Q: The target is a methyltransferase domain-containing protein, or possibly one domain of it: MKIRESSMPEQDYWDSFFETGPILDKLGVTSACGDLVEFGCGYGTFTIPAAQLISGTVRALDLEPEMLQATNALASASGVDNIELLLRDFVTDGSGLPDQSADYAMLFNILHVEDPLALLREAYRNLSAGGQLGIIHWNHDEQTPRGPPLSMRPRPEQCRSWAEEAGFEMAGEILDLPPYHYGLLLVRVG

The starting design is an 88-residue minibinder: MRLSPEEQARRDAENRIEMVAEFKEFLDEEVTDPAERAYVKAMIAFGEAPEAKAIRPFPEDNYIEVSMKSEVLVRLDGPEVRRLIARR

Computed backbone of the complex, before any changes:
């Protein structure tokens, strides 16, 4: 059973919250990245732009078949084919991917789960040494137009603390992703 | 001898129909846990999607691959898939 706070809004409305190119650039998603694992692809909002930027394959996980179907439709409409979709309860069962099989892990809008440290440890396991982790969350701010209830939103310092406990090191300062989000870029050192 | 593209497409469509029937039979005969049933229902949904092109089992690696007309691959794996592969 997948954990999701509140139902997703319509795809066009969801997509309107993100300037995906600038966000991915700030989070270090570039052609220098080989393979990328995405925990919870949703409508493919970041999946397709990430696939267009990296040199390898995006492995996009979701438990909701409707989200994987939406992501596939967007990939088809965009002419993008370096995507593999995995139907998995990754919160309960992990990613199913081998140790150190990815160069980048995306944990976008997903750390409000019951055990975020377990998810961060799975991302760590999937990444090779020197691999990078990107995190995005809604600001802890009453004025955002959407997002989970404030009580469910981790603050950036909390995300940092969980990621460091899982073995990551910050690659820089906490990122401002206006208008409504913050981001963290981290590295698996060992 | 290689199949023509048209012959390969026909074979893929026939195999896809057979695999979906096998998913449904597995669901009906062997799966009782609600979470496991939800996963197998999702496998069926992928196999029946108009976008699906082919379904191929990889028994030595314990997964099933649905290739989409977009060329995107969907991997179905986990304990439900391992059980289905084992019953074959």
């Amino acid at each position: 059973m997948k954990i999701r706070e509140s139902s997703m809004p319509e795809q066009d409305y969801w997509d309107s919250f993100f300037e995906t190119g600038p966000i991915l650039d700030k989070l270090g998603v570039t052609s220098a990245c080989g393979d990328l694992v995405e925990f919870g692809c949703g409508y493919g909002t970041f999946t397709i732009p990430a696939a267009q930027l990296i040199s390898g394959t995006v492995r996009a996980l979701d438990l909701e078949p409707e989200m994987l179907q939406a992501t596939n439709a967007l990939a088809s409409a965009s002419g993008v084919d370096n995507i593999e979709l995995l139907l998995r309860d990754f919160v309960t069962d992990g990613s199913g991917l081998p140790d150190q099989s990815a160069d980048y892990a995306m944990l976008f809008n997903i750390l409000h789960v019951e055990d975020p440290l377990a998810l961060l440890r799975e991302a760590y396991r999937n990444l090779s040494a020197g691999g990078q982790l990107g995190i995005i969350h809604w600001n802890h701010d009453e004025q955002t137009p959407r997002g989970p209830p404030l009580s469910m939103r981790p603050r950036p310092e909390q995300c940092r603390s969980w990621a460091e406990e899982a073995g990551f090191e910050m690659a820089g300062e906490i990122l401002d992703l206006p208008p409504y989000h913050y981001g963290l870029l981290l590295v698996r050192v060992g | 001898m290689r199949l023509s593209p048209e012959e390969q497409a026909r074979r893929d469509a026939e195999n896809r129909i057979e695999m979906v029937a096998e998913f449904k039979e597995f669901l009906d005969e062997e799966v009782t846990d609600p979470a496991e049933r939800a996963y197998v229902k999702a496998m069926i949904a992928f196999g029946e999607a108009p976008e699906a092109k082919a379904i191929r089992p990889f028994p030595e690696d314990n997964y099933i691959e649905v290739s989409m007309k977009s060329e995107v691959l969907v991997r179905l794996d986990g304990p439900e898939v391992r059980r289905l592969i084992a019953r074959r």

Where on the target does it sit?

A: On an exposed strand, Ile83 to Leu87, and the neighbouring helix bearing Pro65, Leu68, Gln69 and Asn72. The binder's third strand pairs with that strand, while its second helix lies against the target helix. Every structure and effect on binding here comes from computation, not experiment.

Q: What does p.Leu73Thr do in the binder's third strand?

A: Predicted binding is stronger, and this design becomes the parent sequence, the basis for further substitutions. Both residues make the same backbone hydrogen bond to target Leu85, so contacts don't explain the gain. Threonine's beta-branched side chain may favor the strand shape.

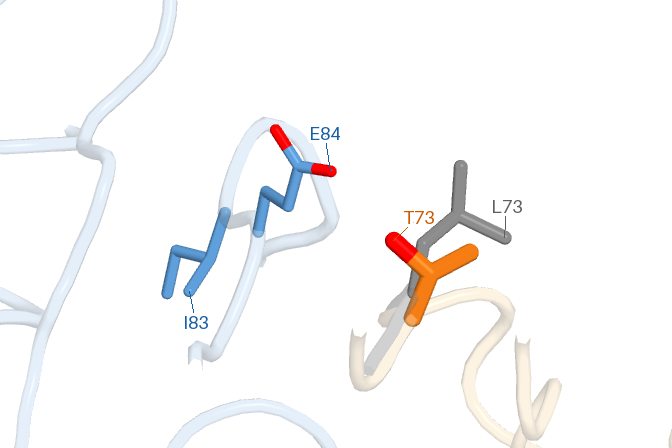
The p.Leu73Thr substitution near target Ile83 and Glu84, with the old side chain gray, the new one orange and target residues blue. Here and below, any dashes link polar atoms that lie close in one sampled model; the discussion ignores those that don't recur across predictions.

Q: And p.Glu51Asp, in a loop?

A: It strengthens predicted binding and is kept. Glutamate only grazes target Gln69 and Asn72, whereas aspartate hydrogen-bonds to Asn72. The shorter side chain probably positions the same charged group better.

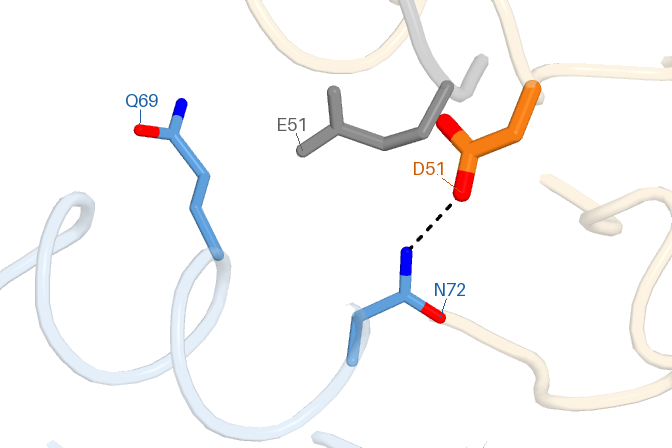
Position 51 with p.Glu51Asp, beside target Gln69 and Asn72.

Q: What about p.Glu71His with p.Thr73Phe?

A: Predicted binding is far weaker, so the parent sequence stays. Histidine, like glutamate, hardly reaches target Asp81. In the parent sequence, Thr73 now makes backbone hydrogen bonds to target Ile83 and Leu85, and phenylalanine keeps only the latter. Looser pairing there may outweigh hydrogen bonds gained elsewhere, but neither substitution can be blamed alone.

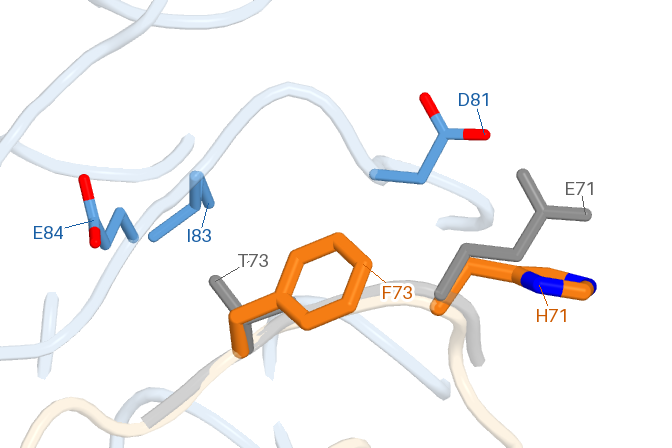
The p.Glu71His and p.Thr73Phe pair with target Asp81, Ile83 and Glu84.

Q: How does p.Ala35Phe fare in the second helix?

A: It makes predicted binding much weaker and is dropped. Alanine has no lasting target contact, while phenylalanine rests against target Lys2 and Leu63. However, binder Thr73 loses its bond to target Ile83, and binder Arg75 leaves target Glu84. The ring may gain its contacts by shifting the paired strands.

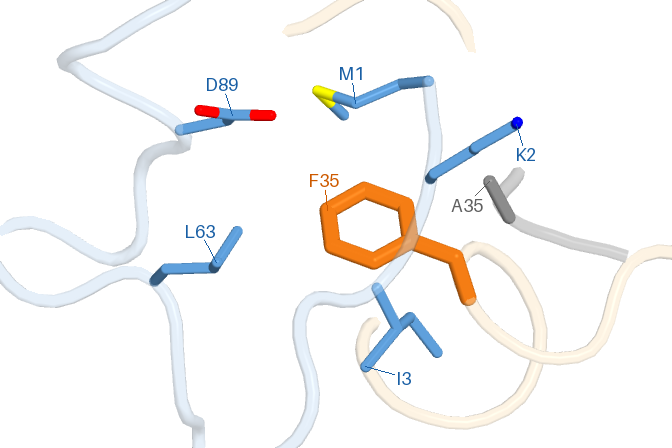
A view of p.Ala35Phe with target residues including Lys2 and Leu63.

Q: What happens with p.Ser70Lys plus p.Val74Tyr?

A: Binding is predicted to be far weaker, and neither is kept. In the parent sequence, loop residue Ser70 lies against target Ser76, and strand residue Val74 against target Leu85. The variant cannot be placed reliably, so crowding by the larger side chains is only a guess.

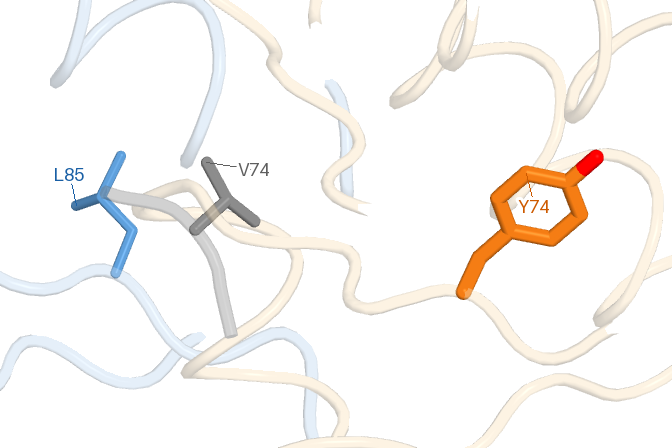
The p.Val74Tyr substitution near target Leu85, with the variant laid onto the parent sequence's pose.

Q: And p.Thr73Leu, restoring the starting residue?

A: Predicted binding is much weaker, so threonine stays. Its backbone bonds to target Ile83 and Leu85 give way to an uncertain binding position. The direction fits a preference for threonine, though the size is unexplained, since the starting design docks with leucine.

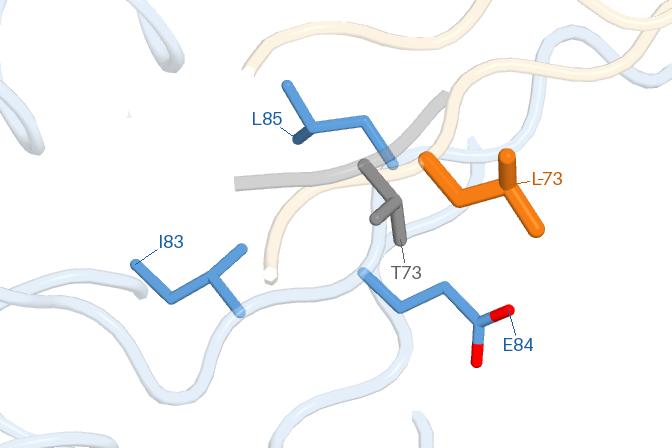
Position 73 with p.Thr73Leu, alongside target Ile83, Glu84 and Leu85.

Q: What does p.Val72Arg do in the same strand?

A: It gives far weaker predicted binding and is set aside. Valine nestles against target Ile83 and Leu85. Arginine forms a salt bridge with target Asp81 and hydrogen bonds to Asn72, Ser76 and the Val80 backbone, but leaves Leu85. Binder Thr73 also loses its bond to target Ile83. The new polar contacts apparently cannot replace hydrophobic fit and strand pairing.

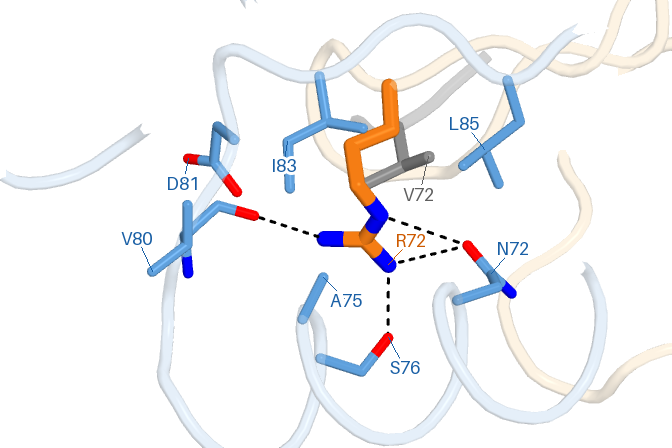
The p.Val72Arg substitution among target residues including Asn72, Ser76, Asp81, Ile83 and Leu85.

Q: How about p.Ala38Gln with p.Glu71Gly?

A: Predicted binding is stronger, and both enter the parent sequence. Neither residue at helix position 38 holds a steady target contact, and position 71 still only brushes target Asp81. The contacts don't show why the pair helps or which substitution matters.

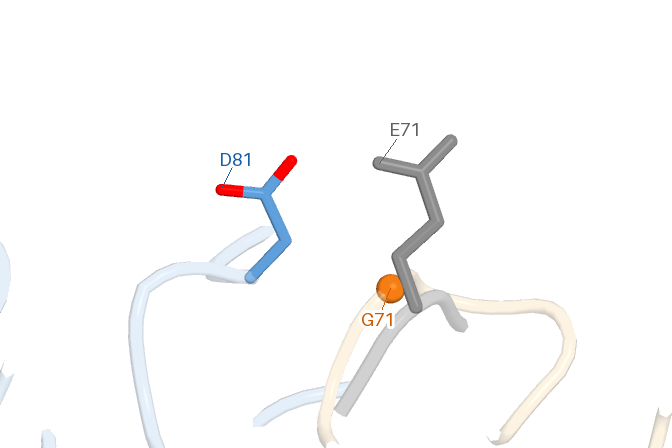
A view of p.Glu71Gly near target Asp81.

Q: What does p.Thr73Phe do by itself?

A: It weakens predicted binding and is not kept. The backbone bonds to target Ile83 and Leu85 survive, and binder Ser70 gains a hydrogen bond to target Asn72, so the loss has no obvious contact explanation. Threonine outperforms both leucine and phenylalanine, suggesting that a small, polar, beta-branched residue suits this position.

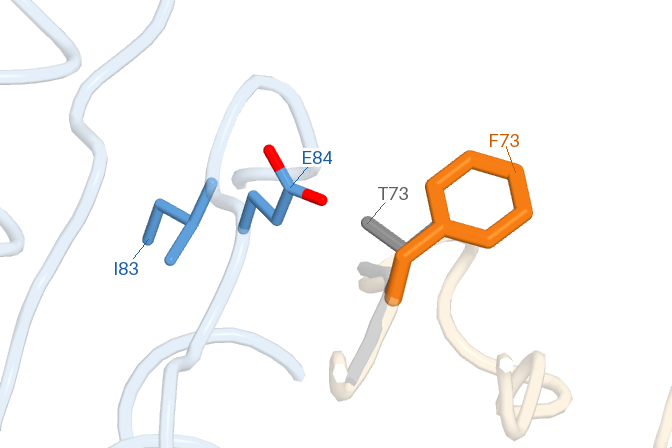
Position 73 with p.Thr73Phe, beside target Ile83 and Glu84.

Q: And p.Tyr39Thr together with p.Leu76Phe?

A: This design has stronger predicted binding and becomes the parent sequence. Threonine in the helix maintains tyrosine's contact with target Leu87. In the strand, Leu76 has no steady contact by this stage, whereas phenylalanine reaches that same target leucine. Binder Gln38 also settles against target Pro65. Shrinking one side chain may make room for the other, but their effects aren't separated.

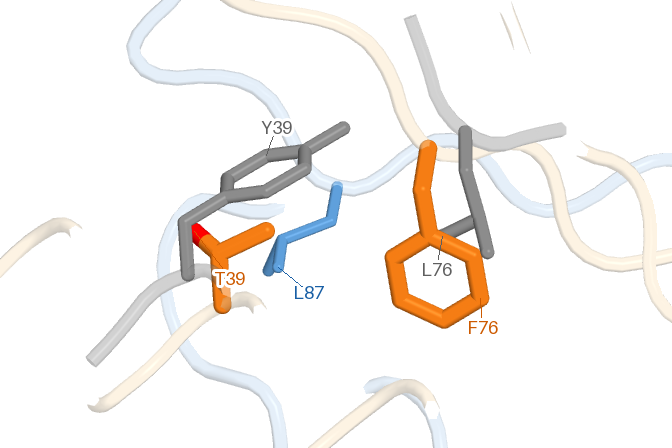
The p.Tyr39Thr and p.Leu76Phe pair around target Leu87.

Q: What comes of p.Gln38Arg with p.Arg56Glu?

A: Predicted binding is about the same, so the parent sequence stands. Arg38 keeps glutamine's contact with target Pro65 and adds salt bridges to target Glu64 and Glu66. Position 56, in the binder's first strand, has no stable target contact either way. Exposed salt bridges may gain little in competition with water, or the substitutions may offset each other.

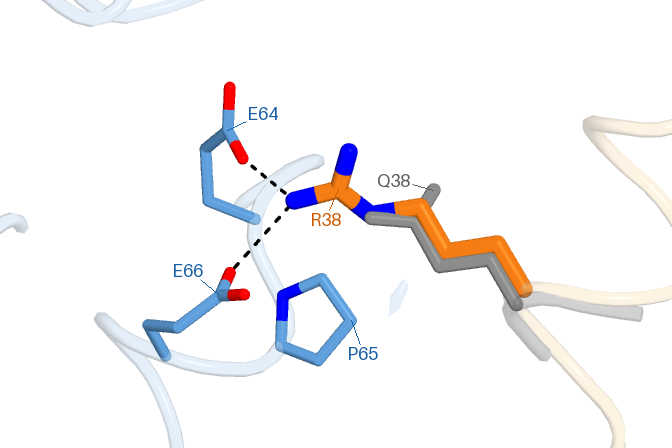
The p.Gln38Arg substitution with target Glu64, Pro65 and Glu66.

Q: How does p.Val72Ala compare?

A: Binding is predicted to be weaker, and valine stays. Alanine loses the packing against target Ile83 and Leu85, merely skimming Ile83 and nearby residues. A methyl group is probably too small to cover this hydrophobic patch.

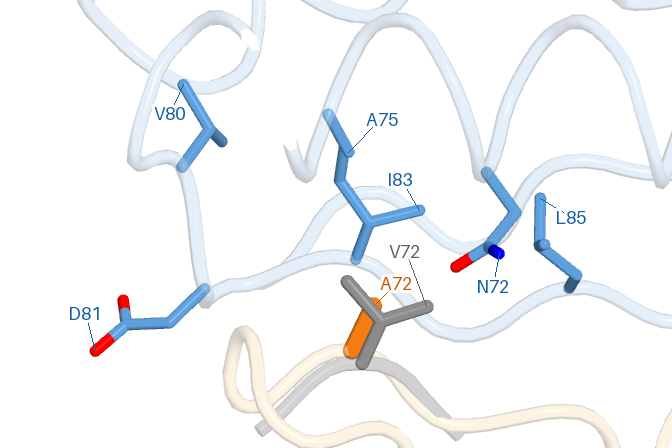
Position 72 with p.Val72Ala, near target residues including Asn72, Asp81, Ile83 and Leu85.

Q: What about p.Val72Trp plus p.Asp77Trp?

A: Predicted binding is far weaker, and both are discarded. In the parent sequence, Val72 meets target Ile83 and Leu85, and loop residue Asp77 forms a salt bridge with target Arg88. No dependable arrangement emerges for the variant. Excess bulk, the lost charge or both could be responsible.

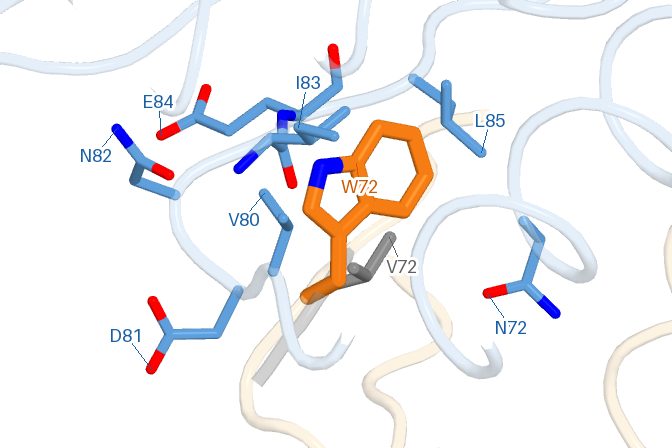
The p.Val72Trp substitution overlaid on the parent sequence's pose, with target residues including Ile83 and Leu85.

Q: And p.Ala42Leu, in the second helix?

A: It leaves predicted binding essentially unchanged and is not adopted. Alanine touches target Pro65, and leucine additionally reaches Gln69 and Leu87. Binder Arg75 regains target Glu84, but binder Phe76 loses Leu87, so the larger residue may simply trade one contact for another.

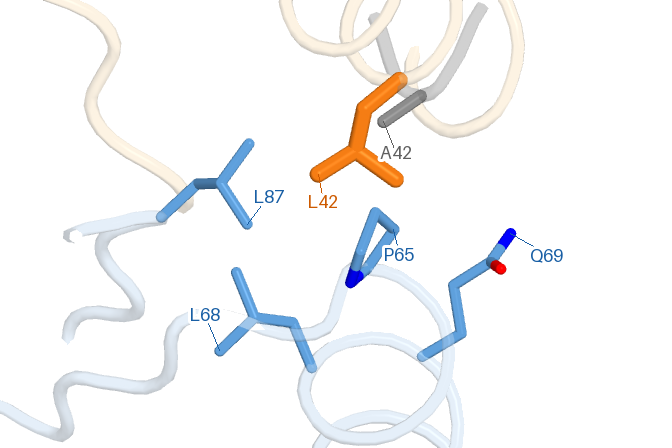
A view of p.Ala42Leu with target Pro65, Leu68, Gln69 and Leu87.

Q: What do p.Ser70Lys and p.Gly71His do together?

A: They make predicted binding much weaker, and neither carries forward. Old and new residues alike make only glancing contacts around target Asp81, which leaves the drop unexplained. The binder may need small residues where its loop enters the third strand.

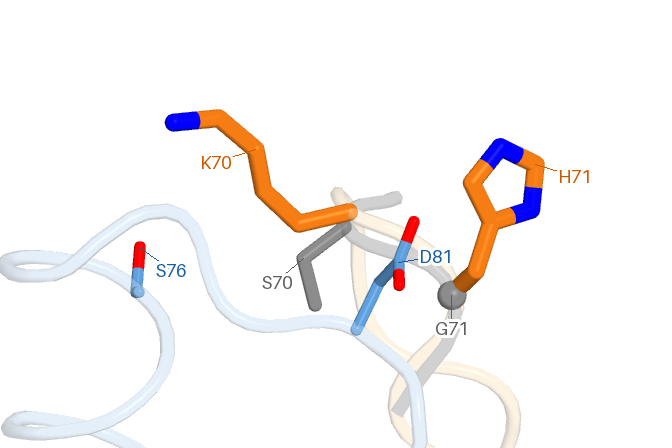
The p.Ser70Lys and p.Gly71His pair near target Ser76 and Asp81.

Q: How about p.Val72Ile?

A: Predicted binding is roughly level, so valine remains. Isoleucine preserves the packing against target Ile83 and Leu85 and extends to Ala75 and Asp81. Both side chains are hydrophobic and beta-branched, and valine seems already to supply what matters.

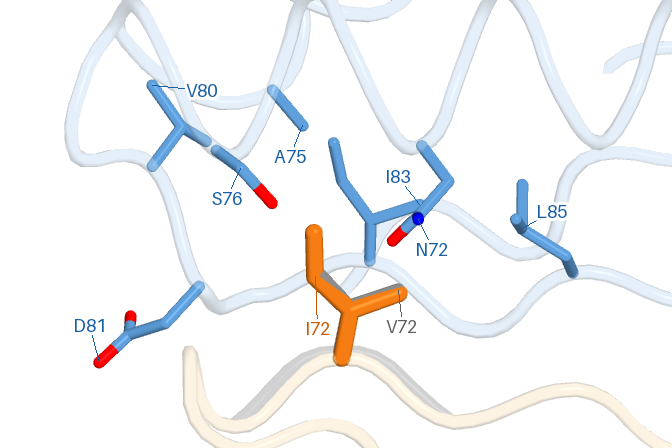
Position 72 with p.Val72Ile, among target residues including Ala75, Asp81, Ile83 and Leu85.

Q: Which design ranks highest overall?

A: The one carrying p.Ala38Gln, p.Tyr39Thr, p.Glu51Asp, p.Glu71Gly, p.Leu73Thr and p.Leu76Phe. Its predicted binding is far stronger than the starting design's, and its interface is modelled with confidence.

Its sequence is: MRLSPEEQARRDAENRIEMVAEFKEFLDEEVTDPAERQTVKAMIAFGEAPDAKAIRPFPEDNYIEVSMKSGVTVRFDGPEVRRLIARR

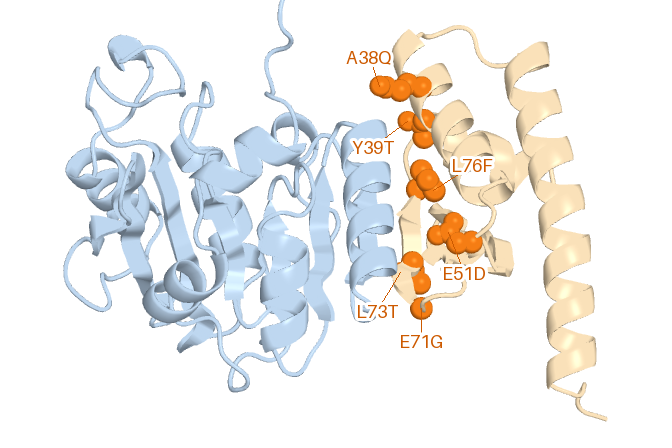
The whole final complex, with the target pale blue, the binder pale orange and side chains that differ from the start as orange spheres.

Q: So what does this target want from a binder?

A: The predictions favor a strand whose backbone, at binder positions 73 and 75, pairs with target Ile83, Leu85 and Leu87. Along it they prefer threonine at 73 and a medium-sized hydrophobic residue, valine or isoleucine, at 72. Binder Val74 covers target Leu85, and the combination of small Thr39 and aromatic Phe76 suits target Leu87.

Against the target helix, binder Gln38, Ala42, Phe46 and Met68 supply packing, and the short acid Asp51 is favored for its hydrogen bond to target Asn72. Binder Asp77 adds a salt bridge to target Arg88, though its separate value is untested.

The predictions argue against alanine or arginine at binder position 72, leucine or phenylalanine at 73, and phenylalanine at 35. Bulky replacements at 70, 71, 74 and 77, and tryptophan at 72, also look risky, although that evidence comes only from paired substitutions. Extra contacts bring no predicted benefit when they come at the expense of strand pairing or existing hydrophobic packing.